# Substitutions in a minibinder against an actinomycete N-acetyltransferase

The binder covers a surface of an actinomycete N-acetyltransferase where helices, strands and loops meet. Acidic and basic side chains lie there alongside tryptophans, whose broad rings offer room for nonpolar contact.

Target sequence: MLPRMSNDWVIRNVEPADAAGVLAAFSSCPEMSRQGRVTNLAEARAYIDWLLAEDREARVAAQPVGGAVFSLVAATLDRANRSAWVFYWAHREARGQGITSRLVREFADELLGTGVERLELGYRLNNPASARVAEAAGFIVEGIERGKFLIDGVRVDAAVAARLTSDPWPGDQESPQRPCASATHRFT

The starting design is a helical minibinder of 67 residues: DPALAQVLKNRQIRVQVEIFFARNGMFDKAMAAGGQYPITAEEVLDEPEAHGEDALYRTVKDALDAQ

Here is the predicted structure of the unmutated complex.
């Protein structure tokens, strides 16, 4: 069971020392297996190594390095198309508290500030929390993939959504002009 | 299969294969395409029809079979 959440978490880069926290998140409920096979520390380290490798970006909402990992957001970058595929998850005990929404919004703002022009993601329609995270981060639904996933014998619809640099930005209505320096960051 | 390994080392193709698997909820295969888990060419290609992007999958397989 995850320790009680505190106000001591930050948004930061994922690091190899987060392996135990990542493993704990993957172990927090059975549905996390849809995010990959992470059942021991070696697999958690390999997962983090994958996130840190070329053409990927990742951030966590977590206590200082080595502490609890509450949520993760990551992207695989298609640099030739200046686009990225985004995915995110949260430890079961960290859900419903706005943590993932803030993490994904700040990550999306950061990526669009680096010259990526289009972010893409998908979520299952039977997961309204994931929908709210995407909406709060400024993603706009572009379509429904009917029956895309077979989960426990049931066909589940998925939304596909995107956010463009040219879209209005959530919360403060501004888009960065040349954002390389904006990767330095406010996580308050 | 060395031919599949060569194709997947091509940076652009690797990115497209990773995104294909990730968007279809197949994160273990996405990680394998990025080289983090040992995986054979056959394991990359095992579940092509489940997700409706068979053309990319077949293109990767056809290119590997031609080498």
């Amino acid at each position: 069971m995850l320790p009680r959440m505190s106000n001591d978490w930050v948004i930061r880069n994922v690091e190899p020392a987060d392996a135990a926290g990542v493993l704990a998140a993957f172990s927090s409920c059975p549905e996390m297996s849809r995010q990959g096979r992470v059942t021991n520390l070696a697999e958690a380290r390999a997962y983090i190594d994958w996130l840190l490798a070329e053409d990927r970006e990742a951030r966590v909402a977590a206590q200082p390095v080595g502490g609890a990992v509450f949520s993760l957001v990551a992207a695989t970058l298609d640099r030739a198309n200046r686009s990225a595929w985004v995915f995110y998850w949260a430890h079961r005990e960290a859900r419903g508290q706005g943590i993932t929404s803030r993490l994904v919004r700040e990550f999306a703002d950061e990526l669009l500030g680096t010259g990526v022009e289009r972010l893409e993601l998908g979520y299952r329609l039977n997961n309204p929390a994931s929908a709210r995270v995407a909406e709060a981060a400024g993603f706009i639904v572009e379509g429904i993939e009917r029956g895309k996933f077979l989960i426990d014998g049931v066909r589940v619809d998925a939304a596909v959504a995107a956010r463009l640099t040219s879209d209005p930005w959530p919360g403060d209505q501004e888009s960065p002009q040349r954002p390389c320096a904006s990767a330095t960051h406010r996580f308050t | 299969d060395p031919a599949l390994a060569q194709v997947l080392k091509n940076r652009q193709i690797r990115v497209q294969v990773e995104i294909f698997f990730a968007r279809n909820g197949m994160f273990d295969k996405a990680m394998a395409a990025g080289g983090q888990y040992p995986i054979t060419a056959e394991e990359v290609l095992d579940e092509p029809e489940a997700h409706g992007e068979d053309a990319l999958y077949r293109t990767v397989k056809d290119a590997l079979d031609a080498q």

The binder's second helix runs past the target's acidic E54, D55 and D78 and on to W85, while its third helix and the following loop lie against target W50 and its neighbors. All structures and effects on binding are computed, and none has been tested by experiment. Each mutant is compared with its parent, the best design up to that point.

## D28E and Y37S

Binder D28, in helix 3, hydrogen-bonds to the backbone of target R37. Binder Y37, in a loop, bonds to the backbone of target E43 and rests against A46. The calculation rates the mutant about level with the parent. E28 lies against target R37, S37 makes no lasting contact, and binder M31 reaches target A46. The old hydrogen bonds appear dispensable or compensated. The parent is retained.

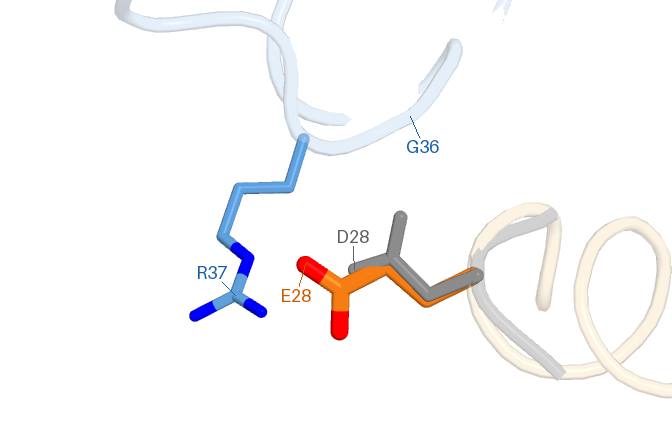
Binder D28E near target G36 and R37, with the old side chain gray, the new one orange and target residues blue. Only one of the repeated predictions is pictured each time, with dashes for its possible hydrogen bonds; a bond that most other predictions lack is treated as absent in the text.

## Q36E and Y37F

Binder loop residue Q36 contacts target D49 and W50, while its neighbor Y37 meets target E43 and A46. Predicted affinity is essentially unchanged, and neither substitution is kept. Neither new side chain holds a steady contact, which suggests that this loop contributes little in the starting design.

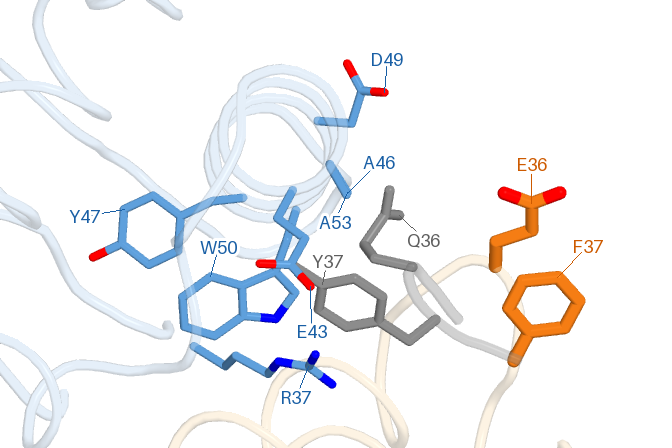
Binder Q36E and Y37F with target residues including E43, A46, D49 and W50.

## Q12K and G25D

Binder Q12, in helix 2, hydrogen-bonds to target D78, and the loop residue G25 grazes target R34 and F149. The pair is strongly disfavored by the calculation and is dropped. The mutant cannot be placed reliably on the target, so its contacts are unknown. Lysine may fit poorly, or the loop may need glycine's flexibility, but the two effects cannot be separated.

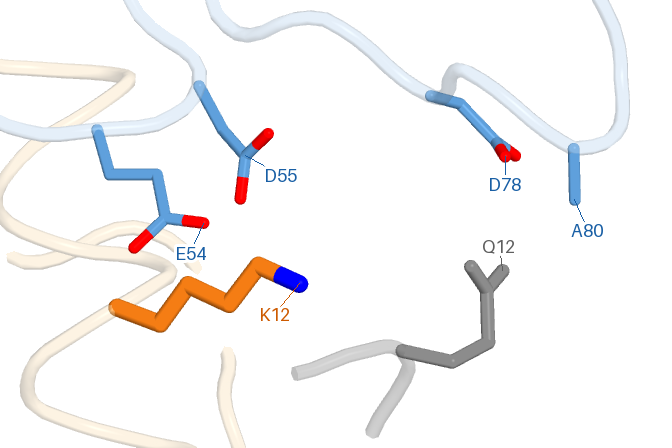
Binder Q12K laid onto the parent's pose, near target E54, D55, D78 and A80.

## Q16R

One helical turn beyond Q12, binder Q16 also hydrogen-bonds to target D78. Arginine here gives a large predicted loss, and the parent stands. No dependable model of the complex emerges. Although a positive charge might seem to suit aspartate, the longer side chain probably cannot fit where the glutamine amide does.

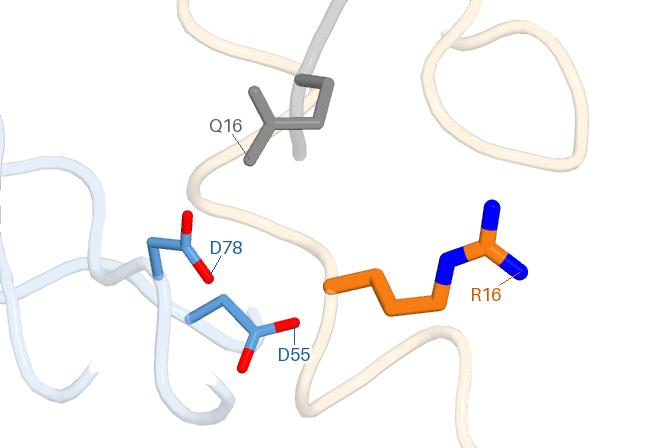
Binder Q16R superimposed on the parent's pose beside target D55 and D78.

## V15E and I19Q

In binder helix 2, V15 sits against target D55 and D78, and I19 against target T76 and W85. The substitutions are predicted to destabilize the complex severely and are discarded. The binding mode becomes uncertain. Plausibly, glutamate is repelled by the aspartates and glutamine covers the tryptophan less well than isoleucine, though either change could dominate.

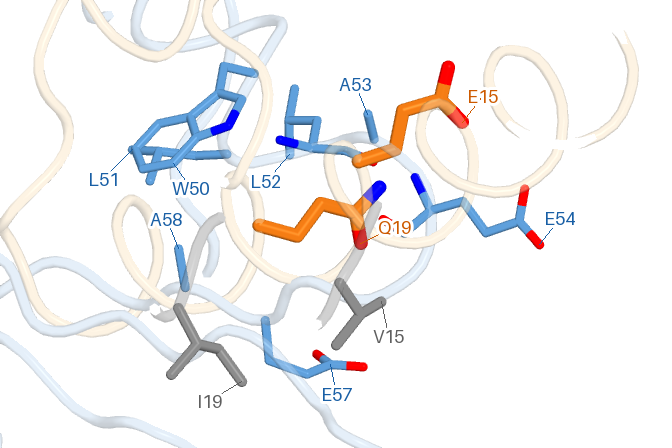
Binder V15E and I19Q laid onto the parent's pose, with target residues including W50, L51 and E54.

## R11Y and R23F

Both binder arginines belong to helix 2. R11 forms salt bridges with target E54 and D55, close to the like-charged R79. R23 leans on target W85 and makes a backbone hydrogen bond with K148, also positively charged. The mutant is expected to reduce affinity sharply and is set aside. It has no well-defined bound position. Aromatic rings would relieve charge repulsion, but the lost polar interactions presumably matter more.

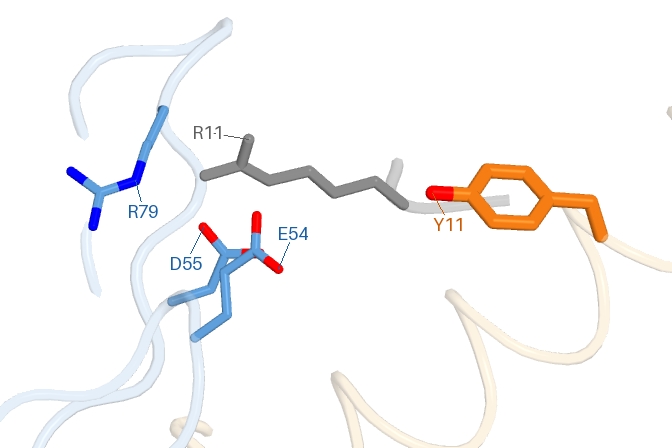
Binder R11Y overlaid on the parent's pose near target E54, D55 and R79.

## A30L

Binder A30, in helix 3, lightly brushes target W50. Leucine is disfavored by the calculation, so alanine stays. Binder L30 and F27 both now press against W50, and binder R23 gains a salt bridge to target E145, while binder Q36 leaves target D49. These contacts do not readily explain the loss, although the added bulk may shift how the helix sits.

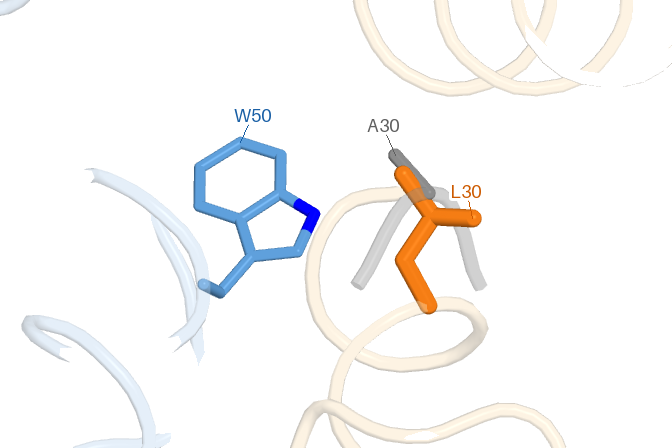
Binder A30L beside target W50.

## A22S and A55D

Binder A22, in helix 2, makes marginal contact with target W85, and A55, in helix 5, has no persistent target partner. Together the substitutions are predicted to stabilize the complex, and the mutant becomes the parent. S22 just reaches target W50 and W85, the binder's new D55 stays out of contact, and binder Q36 parts from target D49. The interface offers no clear explanation, and neither substitution can be credited alone.

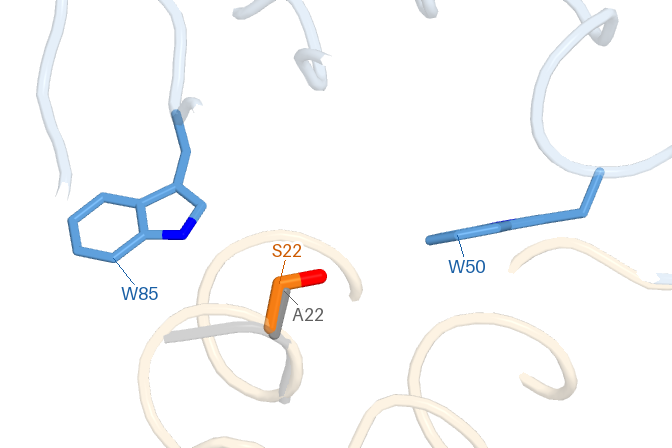
Binder A22S with target W50 and W85.

## F27G and R58E

Binder F27, in helix 3, nestles against target Q35 and F87, whereas binder R58, in helix 5, makes no steady contact. The result is a predicted gain, and both substitutions pass into the new parent.

G27 forms a hydrogen bond between its main chain and that of target R34. Binder A30 now rests on target W50 and makes a backbone hydrogen bond with it, and binder M31 reaches target G36. Binder D28 gives up its contact with G36 and its bond to the target R37 backbone. Removing the ring may let helix 3 settle closer, although R58E could also contribute.

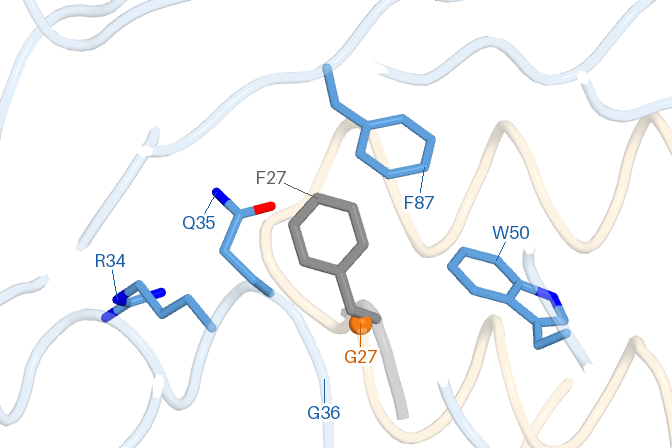
Binder F27G with target R34, Q35, G36, W50 and F87.

## Q16R in the G27 parent

In this parent, binder Q16 still hydrogen-bonds to target D78. Arginine is again strongly disfavored by the calculation and is not kept. Once more the binder cannot be located with confidence. The same result in two backgrounds points to a local requirement of size or geometry.

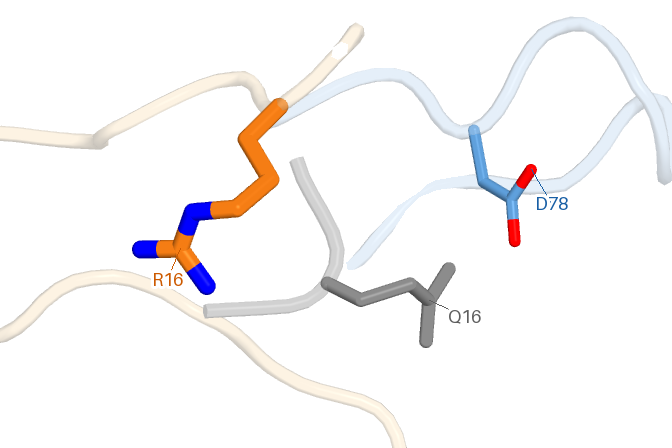
Binder Q16R laid onto the parent's pose beside target D78.

## R11Y

Binder R11 lies against target E54 and forms salt bridges with E54 and D55. Tyrosine alone brings a large predicted loss, so arginine remains. The model gives no trustworthy placement. A neutral ring cannot pair with these carboxylates as arginine does, which is the likely cause. R11Y may therefore account for the earlier result with R23F, whose own effect remains unknown.

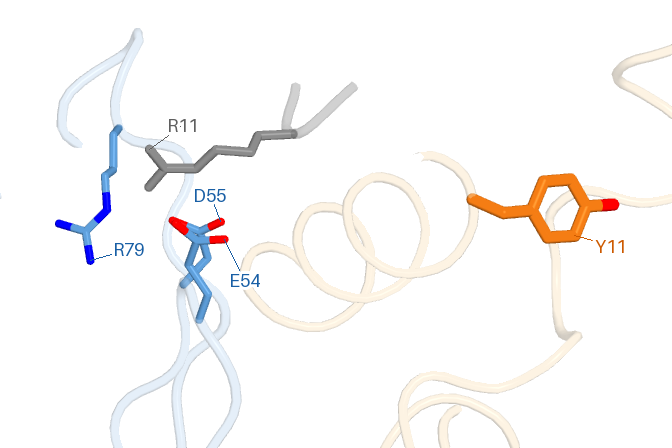
Binder R11Y superimposed on the parent's pose with target E54, D55 and R79.

## Q16R and G27P

Binder Q16 bonds to target D78, and the G27 backbone bonds to that of target R34. The mutant is predicted to destabilize the complex greatly and is rejected. Its contacts cannot be assigned. Proline restricts the backbone and lacks an amide hydrogen, but Q16R already gives a large predicted loss alone, so little can be learned about position 27.

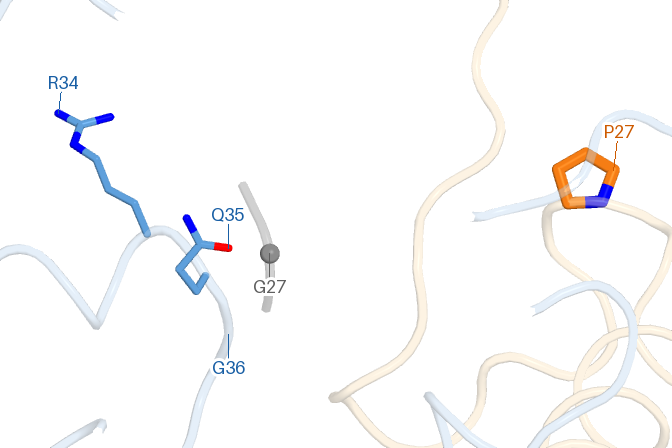
Binder G27P laid onto the parent's pose near target R34, Q35 and G36.

## E18F and M26Y

Binder E18, in helix 2, forms a salt bridge with target R56, and the loop residue M26 skims target R34. The pair is expected to reduce affinity greatly, leaving the parent in place. No reliable bound arrangement is found. Loss of the salt bridge is a reasonable explanation, though the tyrosine may share responsibility.

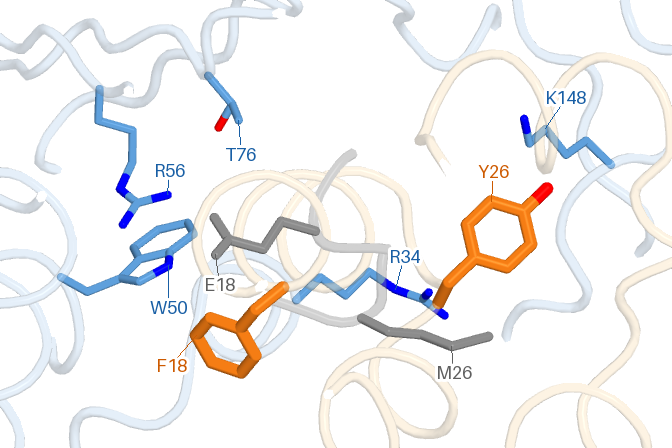
Binder E18F and M26Y overlaid on the parent's pose, with target R34, W50, R56, T76 and K148.

## P48L

Binder P48 lies in helix 4 and has no sustained contact with the target. Leucine is strongly favored by the calculation, and this mutant becomes the parent. L48 makes no steady contact either, but binder E18 gains a hydrogen bond to target W50, and binder Y37 settles against target E43. The effect thus appears indirect. Leucine generally suits a helix better than proline and may steady or adjust the fold that presents the binding face.

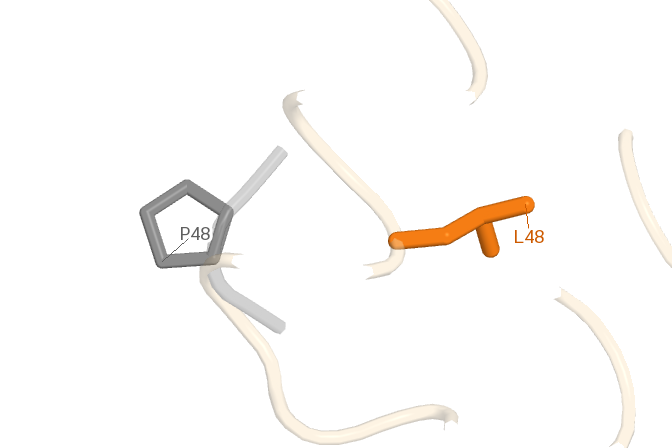
Binder P48L, with the old binder laid onto the new pose and no target residue close enough to be drawn.

## E18M

Binder E18 now engages target W50 through a hydrogen bond and R56 through a salt bridge. Methionine produces a large predicted loss and is not adopted. The complex is no longer modeled with confidence. Methionine has a similar reach but no charge and little capacity for hydrogen bonding, which implies that the carboxylate is what matters, in keeping with the mutant containing E18F.

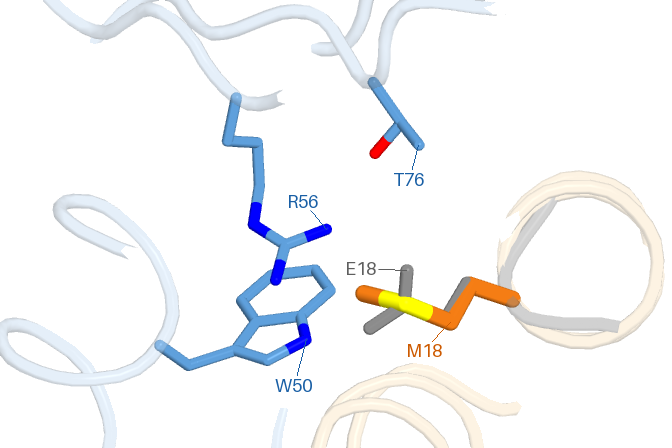
Binder E18M laid onto the parent's pose near target W50, R56 and T76.

## R23K

Binder R23 lies along target W85 and makes a backbone hydrogen bond with K148, near that residue's positive charge. The calculation is roughly indifferent to lysine, and the parent is kept. K23 preserves both the tryptophan contact and the hydrogen bond, so arginine's guanidinium group seems unnecessary here.

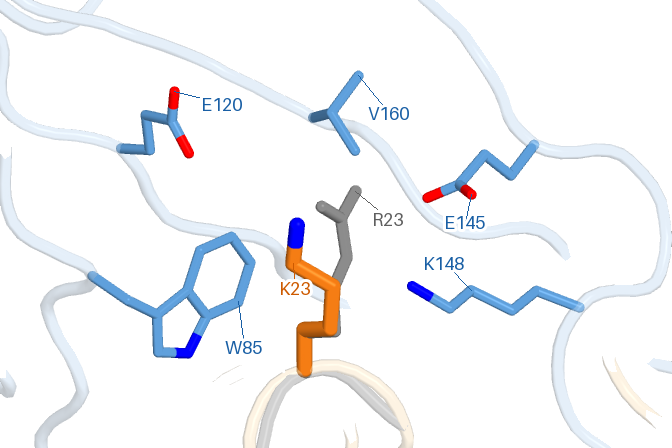
Binder R23K with target W85, E120, E145, K148 and V160.

## Q12E and D28E

Binder Q12 hydrogen-bonds to target D78, and binder D28 rests against target R37. There is no appreciable predicted gain or loss, and neither substitution is carried forward. E12 loses the bond and only grazes target A80, while E28 adds a salt bridge to R37. Either both changes are minor or they offset each other.

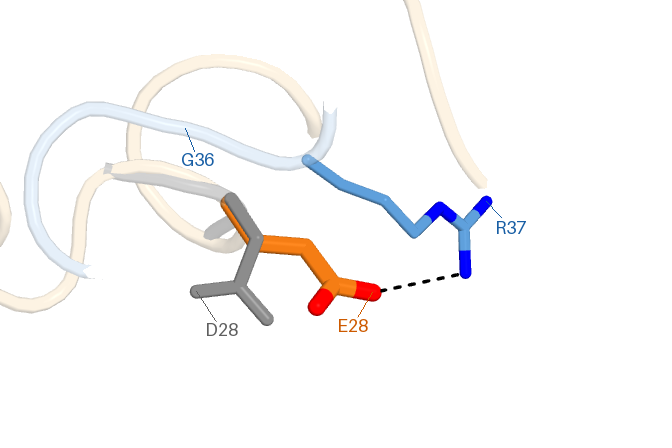
Binder D28E beside target G36 and R37.

## R11W and Y37D

Binder R11 pairs with target E54 and D55. Binder Y37 contacts target R37 and E43 and hydrogen-bonds to the R37 backbone. The mutant is predicted to destabilize the complex severely, and the parent is retained.

W11 lies against target D55 and R79 without salt bridges, and D37 has no lasting partner. Binder Q12, D28 and Q36 also lose their contacts with target D78, R37 and A46, respectively. Given the result for R11Y, removal of the arginine is a likely cause, but Y37D may add to it.

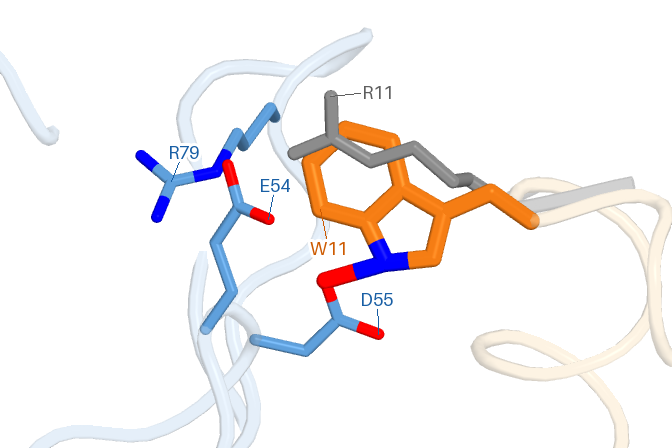
Binder R11W with target E54, D55 and R79.

## What this target wants from a binder

The best design carries A22S, F27G, P48L, A55D and R58E, and represents a large predicted gain over the start.

Final sequence: DPALAQVLKNRQIRVQVEIFFSRNGMGDKAMAAGGQYPITAEEVLDELEAHGEDDLYETVKDALDAQ

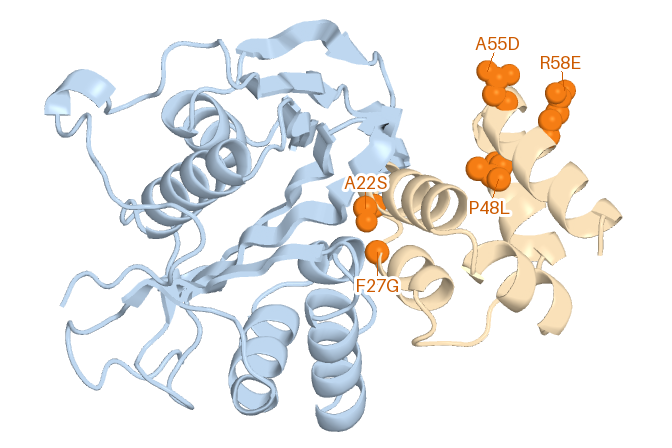
The whole final complex, with the target pale blue, the binder pale orange and side chains that differ from the start as orange spheres.

The predictions favor a second helix that closely matches the target's polar groups. The clearest preferences are for arginine at binder position 11 facing target E54 and D55, glutamine at 16 facing D78, and glutamate at 18 facing R56 and W50. Nonpolar binder V15 and I19 also appear important, although they were changed only together. At binder position 23, either arginine or lysine can cover target W85.

In helix 3, the favored design has small residues at 27 and 30, which may allow the backbone to approach target R34 and W50, while binder M31 supplies nonpolar contact with target A46, Y47 and W50. Away from the interface, leucine is strongly preferred to proline at binder position 48. Binder positions 12, 28, 36 and 37 accept some paired substitutions with little predicted change.

The calculations argue against aromatic residues at binder position 11, arginine at 16, nonpolar residues at 18, polar replacements at 15 and 19 together, and leucine at 30.